Interviewer: The target is the molybdopterin synthase sulfur carrier subunit: MPKVTVRYWAAAKAAAGVAEEPYDADTLADALAAVRARHPGELTRVLQRCSFLVDGDPVGTRAHETVRLAEGGTVEVLPPFAGG

The starting antibody Fv, numbered sequentially along each chain, is: VH: QVQLVESGGGVVRPGRSLRLSCAASGFTVNDYFMNWVRQAPGKGLEWVAYIDEGTDLTYYRDSVKGRFTISRDDSKNTLYLQMNSLRTEDTAVYYCARVAPGDDSYIPINLGRDVWGLGTTVTVSS VL: DIVMTQSPLSLSVTPGEPASISCRSSQSLDVGKLFTALDWYLQKPGHSPQLLIYLASNRFSGVPDRFSGSGSGTEYTLKISRVEAEDVGVYYCMQRGELSPTFGQGTKLEIK

Designer: All structures and binding effects here are computed predictions, not experimental measurements.

Interviewer: Does the light-chain F35T variant lose affinity?

Designer: No, predicted affinity is preserved, and the start remains our baseline. Phe35 packs against target Leu78, whereas threonine finds no lasting partner. A new backbone hydrogen bond between heavy-chain Glu53 and target Arg49 may compensate.

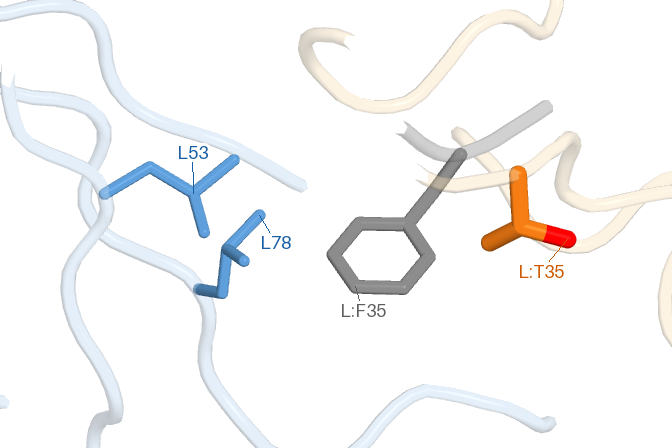
Light-chain F35T, with the old side chain gray, the new one orange, and target Leu53 and Leu78 blue. These views use one predicted model apiece and draw its polar contacts as dashes; a bond that most other predictions lack is treated as absent in the text.

Interviewer: Is light-chain R96W likely to hurt the interaction?

Designer: No, the modelled interaction stays about the same, so the baseline stands. Tryptophan keeps arginine's packing against target Phe81, and trades a hydrogen bond to the target's Gly84 backbone for packing against Gly83 and Gly84.

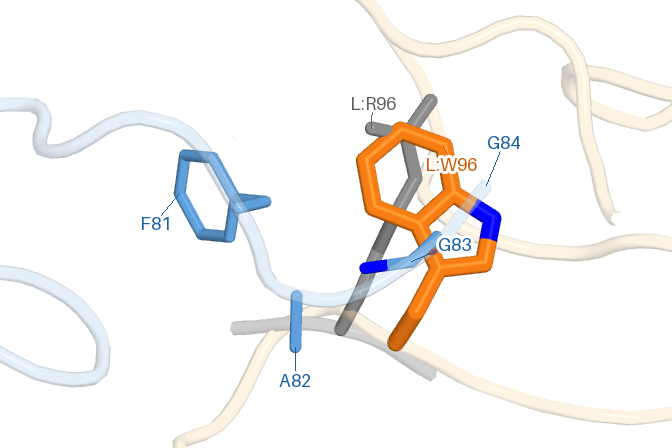
Light-chain R96W beside target Phe81 through Gly84.

Interviewer: Is heavy-chain V99N + light-chain R96W bad news for binding?

Designer: No, the prediction is neutral, and neither is kept. Heavy-chain Val99 rests against target Gly83 and Gly84, while asparagine's amide instead hydrogen-bonds to the target's Ala82 backbone. The tryptophan packs as in the previous step.

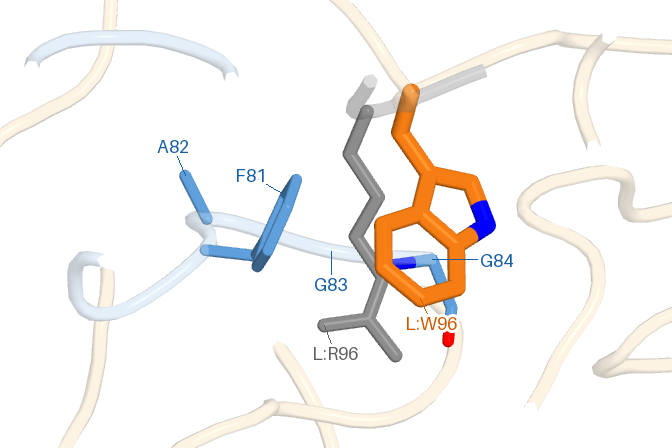
Light-chain R96W in the paired variant, with target Phe81 through Gly84.

Interviewer: Is heavy-chain N110D + light-chain E98I a poorer binder than the baseline?

Designer: Yes, it is predicted to be poorer, and is dropped. In the baseline, heavy-chain Asn110 touches target Gly84 and light-chain Glu98 forms a salt bridge with target Lys13. Isoleucine cannot make that bridge, but without a reliable structure neither mutation can be singled out.

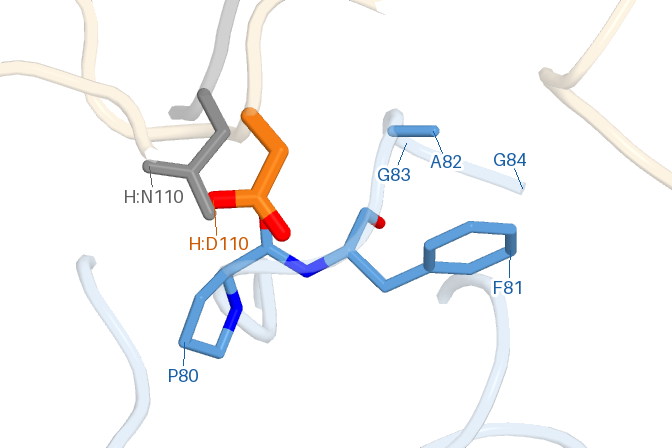
Heavy-chain N110D near target Pro80 through Gly84.

Interviewer: Does heavy-chain Y59H + light-chain G97A cost affinity?

Designer: Yes, computed affinity falls, so both are left behind. Heavy-chain Tyr59 lies against target Ala11, and light-chain Gly97 shares a backbone hydrogen bond with target Ala10. The variant's placement is too uncertain to show what happens to either contact.

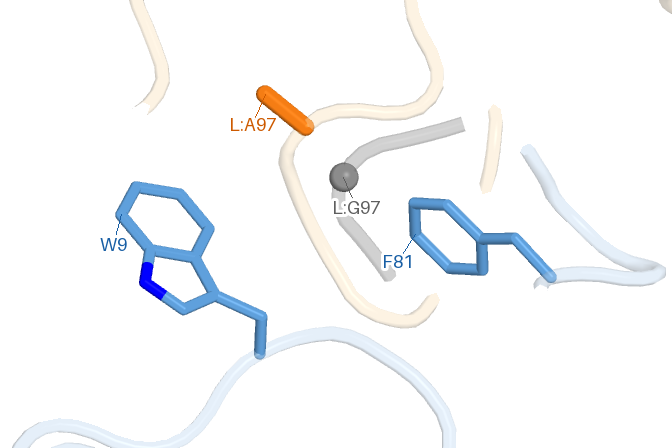
Light-chain G97A with target Trp9 and Phe81.

Interviewer: Would heavy-chain Y106D + P108M hurt the interaction?

Designer: No, it is predicted to help greatly, and becomes the baseline. In CDR-H3, Tyr106 has no stable contact, while aspartate grazes target Ser51, Pro58 and Gly60. Methionine keeps proline's backbone hydrogen bond to target Ser51. Packing shifts elsewhere, with heavy-chain Ile109 reaching target Pro80 and heavy-chain Leu57 reaching target Glu42. Removing proline may let the loop settle better, though the two effects aren't separated.

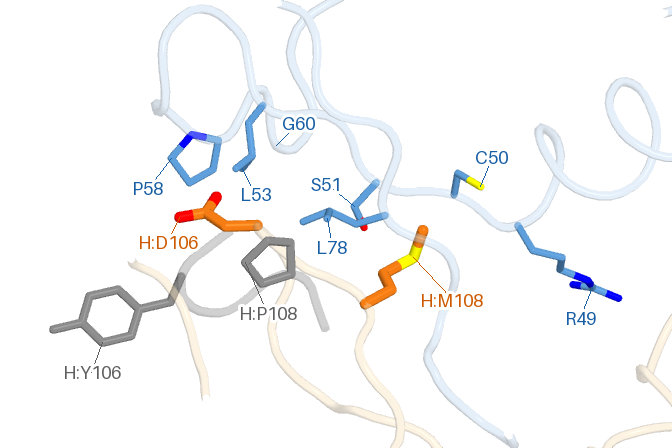
Heavy-chain Y106D + P108M around target Ser51, Pro58 and Gly60.

Interviewer: Does heavy-chain N110F + light-chain V31L spell trouble?

Designer: Yes, predicted binding suffers badly, and the pair is discarded. Heavy-chain Asn110 now shares a backbone hydrogen bond with target Pro80 and touches Ala82, while light-chain Val31 sits against target Trp9 and Phe81. Larger side chains may crowd these sites, but there is no dependable structure to confirm it.

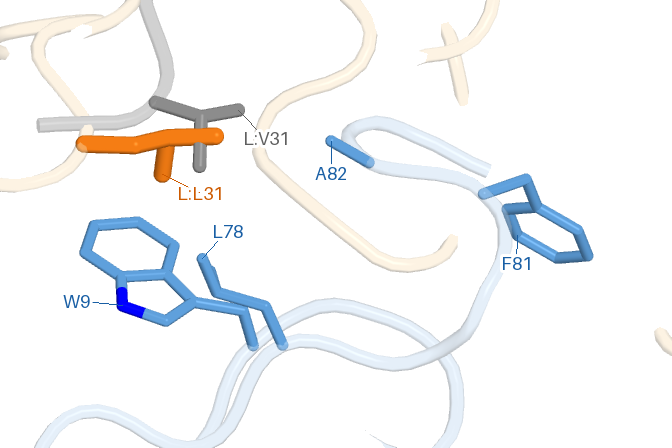
Light-chain V31L among target Trp9, Leu78 and Phe81.

Interviewer: Does heavy-chain M108V make a poorer binder?

Designer: No, an equivalent one in the prediction, so methionine stays. Both hydrogen-bond to target Ser51 through the backbone, which suggests that methionine's long side chain is dispensable.

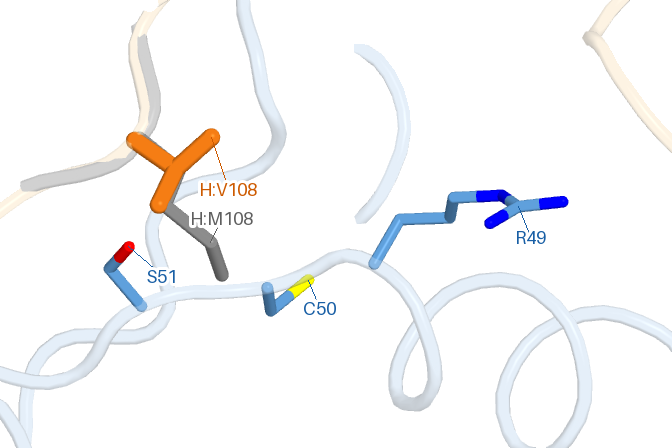
Heavy-chain M108V beside target Arg49, Cys50 and Ser51.

Interviewer: Is affinity lost with heavy-chain M108P + light-chain R96H?

Designer: Yes, the predicted loss is large, and the baseline holds. Proline packs against target Ser51, here without the hydrogen bond. Histidine touches target Gly84 but lacks the bond that light-chain Arg96 now makes to the target's Phe81 backbone. Either missing bond could contribute.

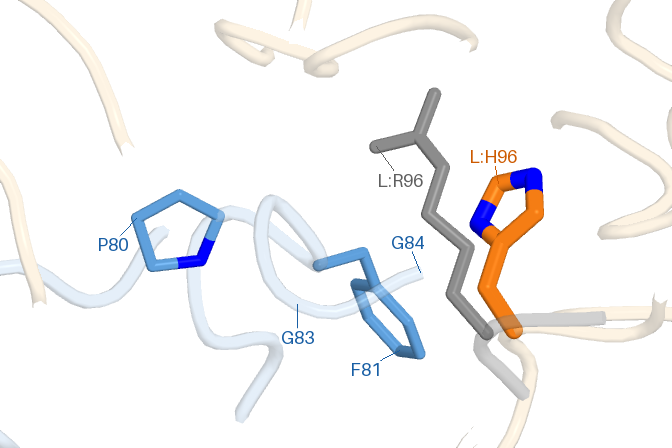
Light-chain R96H near target Phe81, Gly83 and Gly84.

Interviewer: Is heavy-chain S105P likely to do harm?

Designer: No, it is expected to help binding, and joins the baseline. Serine and proline both only skim target Gly60 and Thr61, so contacts don't explain the gain. Proline might stiffen CDR-H3 in a useful shape.

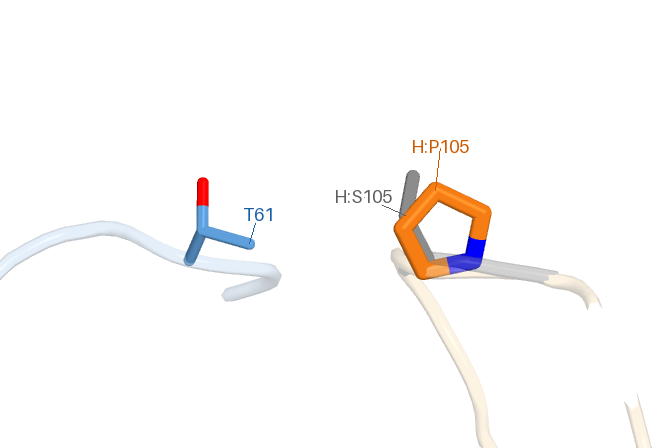
Heavy-chain S105P beside target Thr61.

Interviewer: Is light-chain F35I bad news?

Designer: Yes, modelled binding suffers, so phenylalanine stays. Its ring now packs against target Phe81, while isoleucine hardly reaches that residue or Leu78. Since threonine is tolerated in the starting design, the ring's value seems to depend on the surrounding interface.

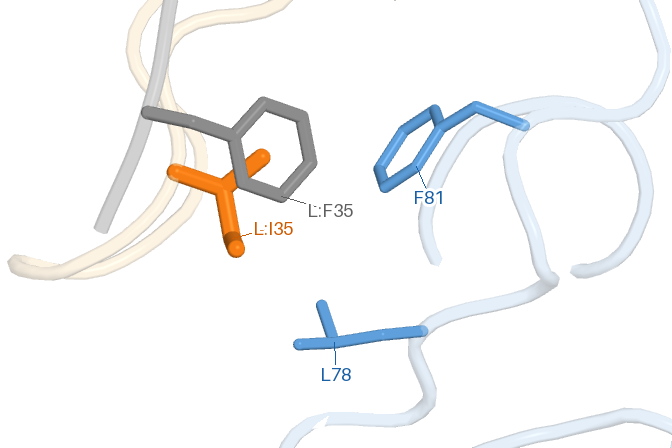
Light-chain F35I with target Leu78 and Phe81.

Interviewer: Is light-chain G32L + G97R a poorer binder than the baseline?

Designer: No, it is predicted to be better, and both carry forward. The glycines make only glancing contact. Leucine in CDR-L1 now packs against target Trp9 and Glu76, and arginine in CDR-L3 also meets Trp9. Light-chain Arg96 gains contacts along target Ala82 to Gly84, although heavy-chain Asp52 loses its salt bridge to target Arg49. Covering the broad tryptophan ring plausibly helps, but the credit belongs to the pair.

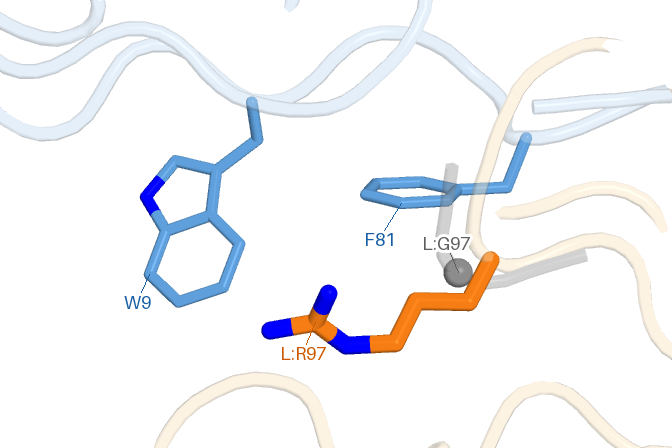
Light-chain G97R beside target Trp9 and Phe81.

Interviewer: Does light-chain D30V + V31R lose affinity?

Designer: Yes, computed affinity drops sharply, and neither is kept. Valine gives up Asp30's faint contact with target Trp9. Arginine packs against target Trp9 and Phe81 as Val31 does, but its charge may sit poorly between those rings. Heavy-chain Ile107 and Ile109 also lose their packing against target Leu53 and Pro80, respectively.

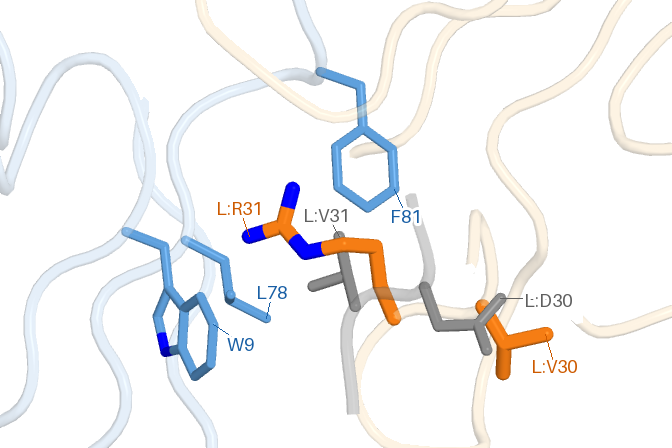
Light-chain D30V + V31R near target Trp9, Leu78 and Phe81.

Interviewer: Would light-chain E98R + S100G hurt the interaction?

Designer: No, predicted binding is about level, leaving the baseline unchanged. Arginine replaces the salt bridge to target Lys13 with a pairing of like charges. Glycine turns serine's marginal contact with target Gly83 into a backbone hydrogen bond, which may offset the repulsion.

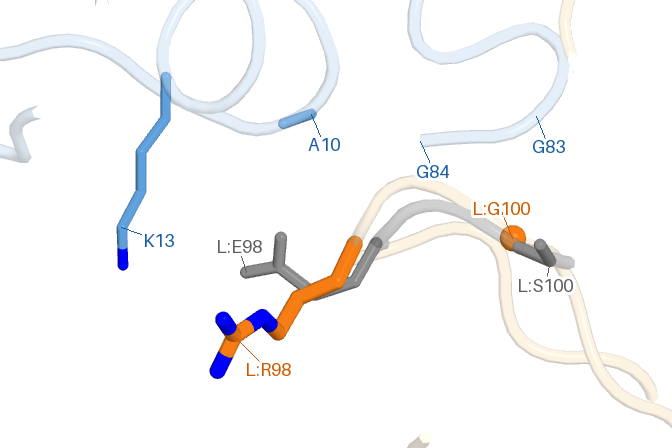
Light-chain E98R + S100G with target Lys13 and Gly83.

Interviewer: Is heavy-chain Y50T + I109W bad news for binding?

Designer: Yes, predicted binding weakens, and the pair is set aside. Threonine keeps tyrosine's packing against target Gly83 and adds a hydrogen bond to its backbone. However, Ile109 fits against target Pro80 and Phe81, while tryptophan only brushes Pro80. Its bulk may displace CDR-H3, though that mutation isn't tested alone.

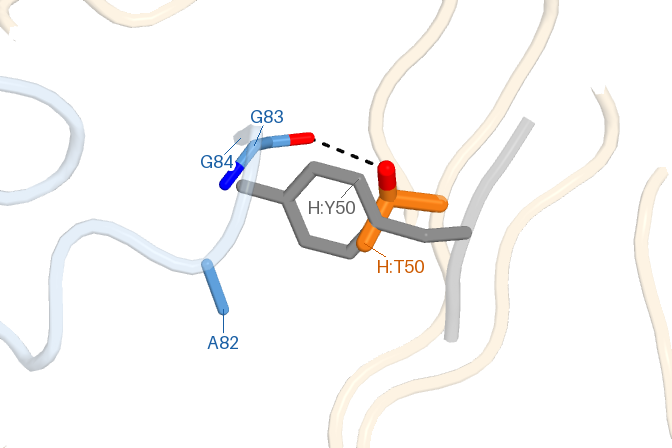
Heavy-chain Y50T beside target Ala82, Gly83 and Gly84.

Interviewer: Which design ranks best overall?

Designer: The one with heavy-chain S105P + Y106D + P108M and light-chain G32L + G97R. It has a confidently modelled interface and is predicted to bind far better than the start: VH: QVQLVESGGGVVRPGRSLRLSCAASGFTVNDYFMNWVRQAPGKGLEWVAYIDEGTDLTYYRDSVKGRFTISRDDSKNTLYLQMNSLRTEDTAVYYCARVAPGDDPDIMINLGRDVWGLGTTVTVSS VL: DIVMTQSPLSLSVTPGEPASISCRSSQSLDVLKLFTALDWYLQKPGHSPQLLIYLASNRFSGVPDRFSGSGSGTEYTLKISRVEAEDVGVYYCMQRRELSPTFGQGTKLEIK

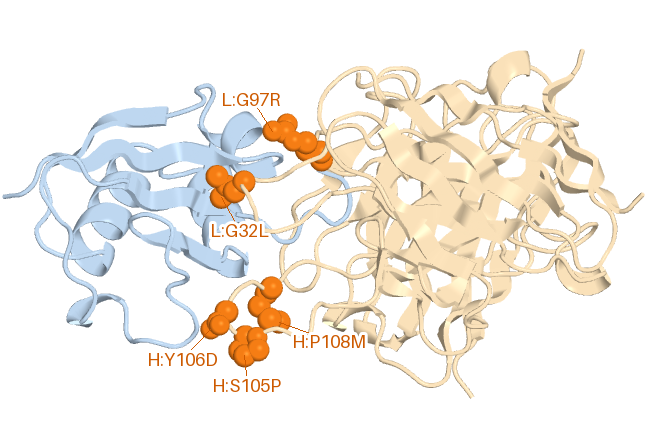
The final complex, with the target pale blue, the binder pale orange, and side chains that differ from the start as orange spheres.

Interviewer: What does this target want from a binder?

Designer: The predictions favor covering its nonpolar surface. Light-chain Val31, Leu32 and the long side chain of Arg97 pack around target Trp9, and aromatic light-chain Phe35 meets target Phe81. The branched heavy-chain Ile107 and Ile109 cover target Leu53, Pro58, Leu78, Pro80 and Phe81.

They also favor hydrogen bonds to the backbone of the target's tail, Pro80 to Gly84, supplied by heavy-chain Asn110 and Arg113 and light-chain Arg96. Heavy-chain CDR-H3 does best with Pro105, Asp106 and either methionine or valine at 108, bonded to target Ser51. Individual salt bridges look more negotiable.

They argue against isoleucine at light-chain 35. On the weaker evidence of paired mutations, they also discourage large aromatics at heavy-chain 109 and 110, proline at heavy-chain 108, histidine at light-chain 96, and extra bulk or charge at light-chain 31.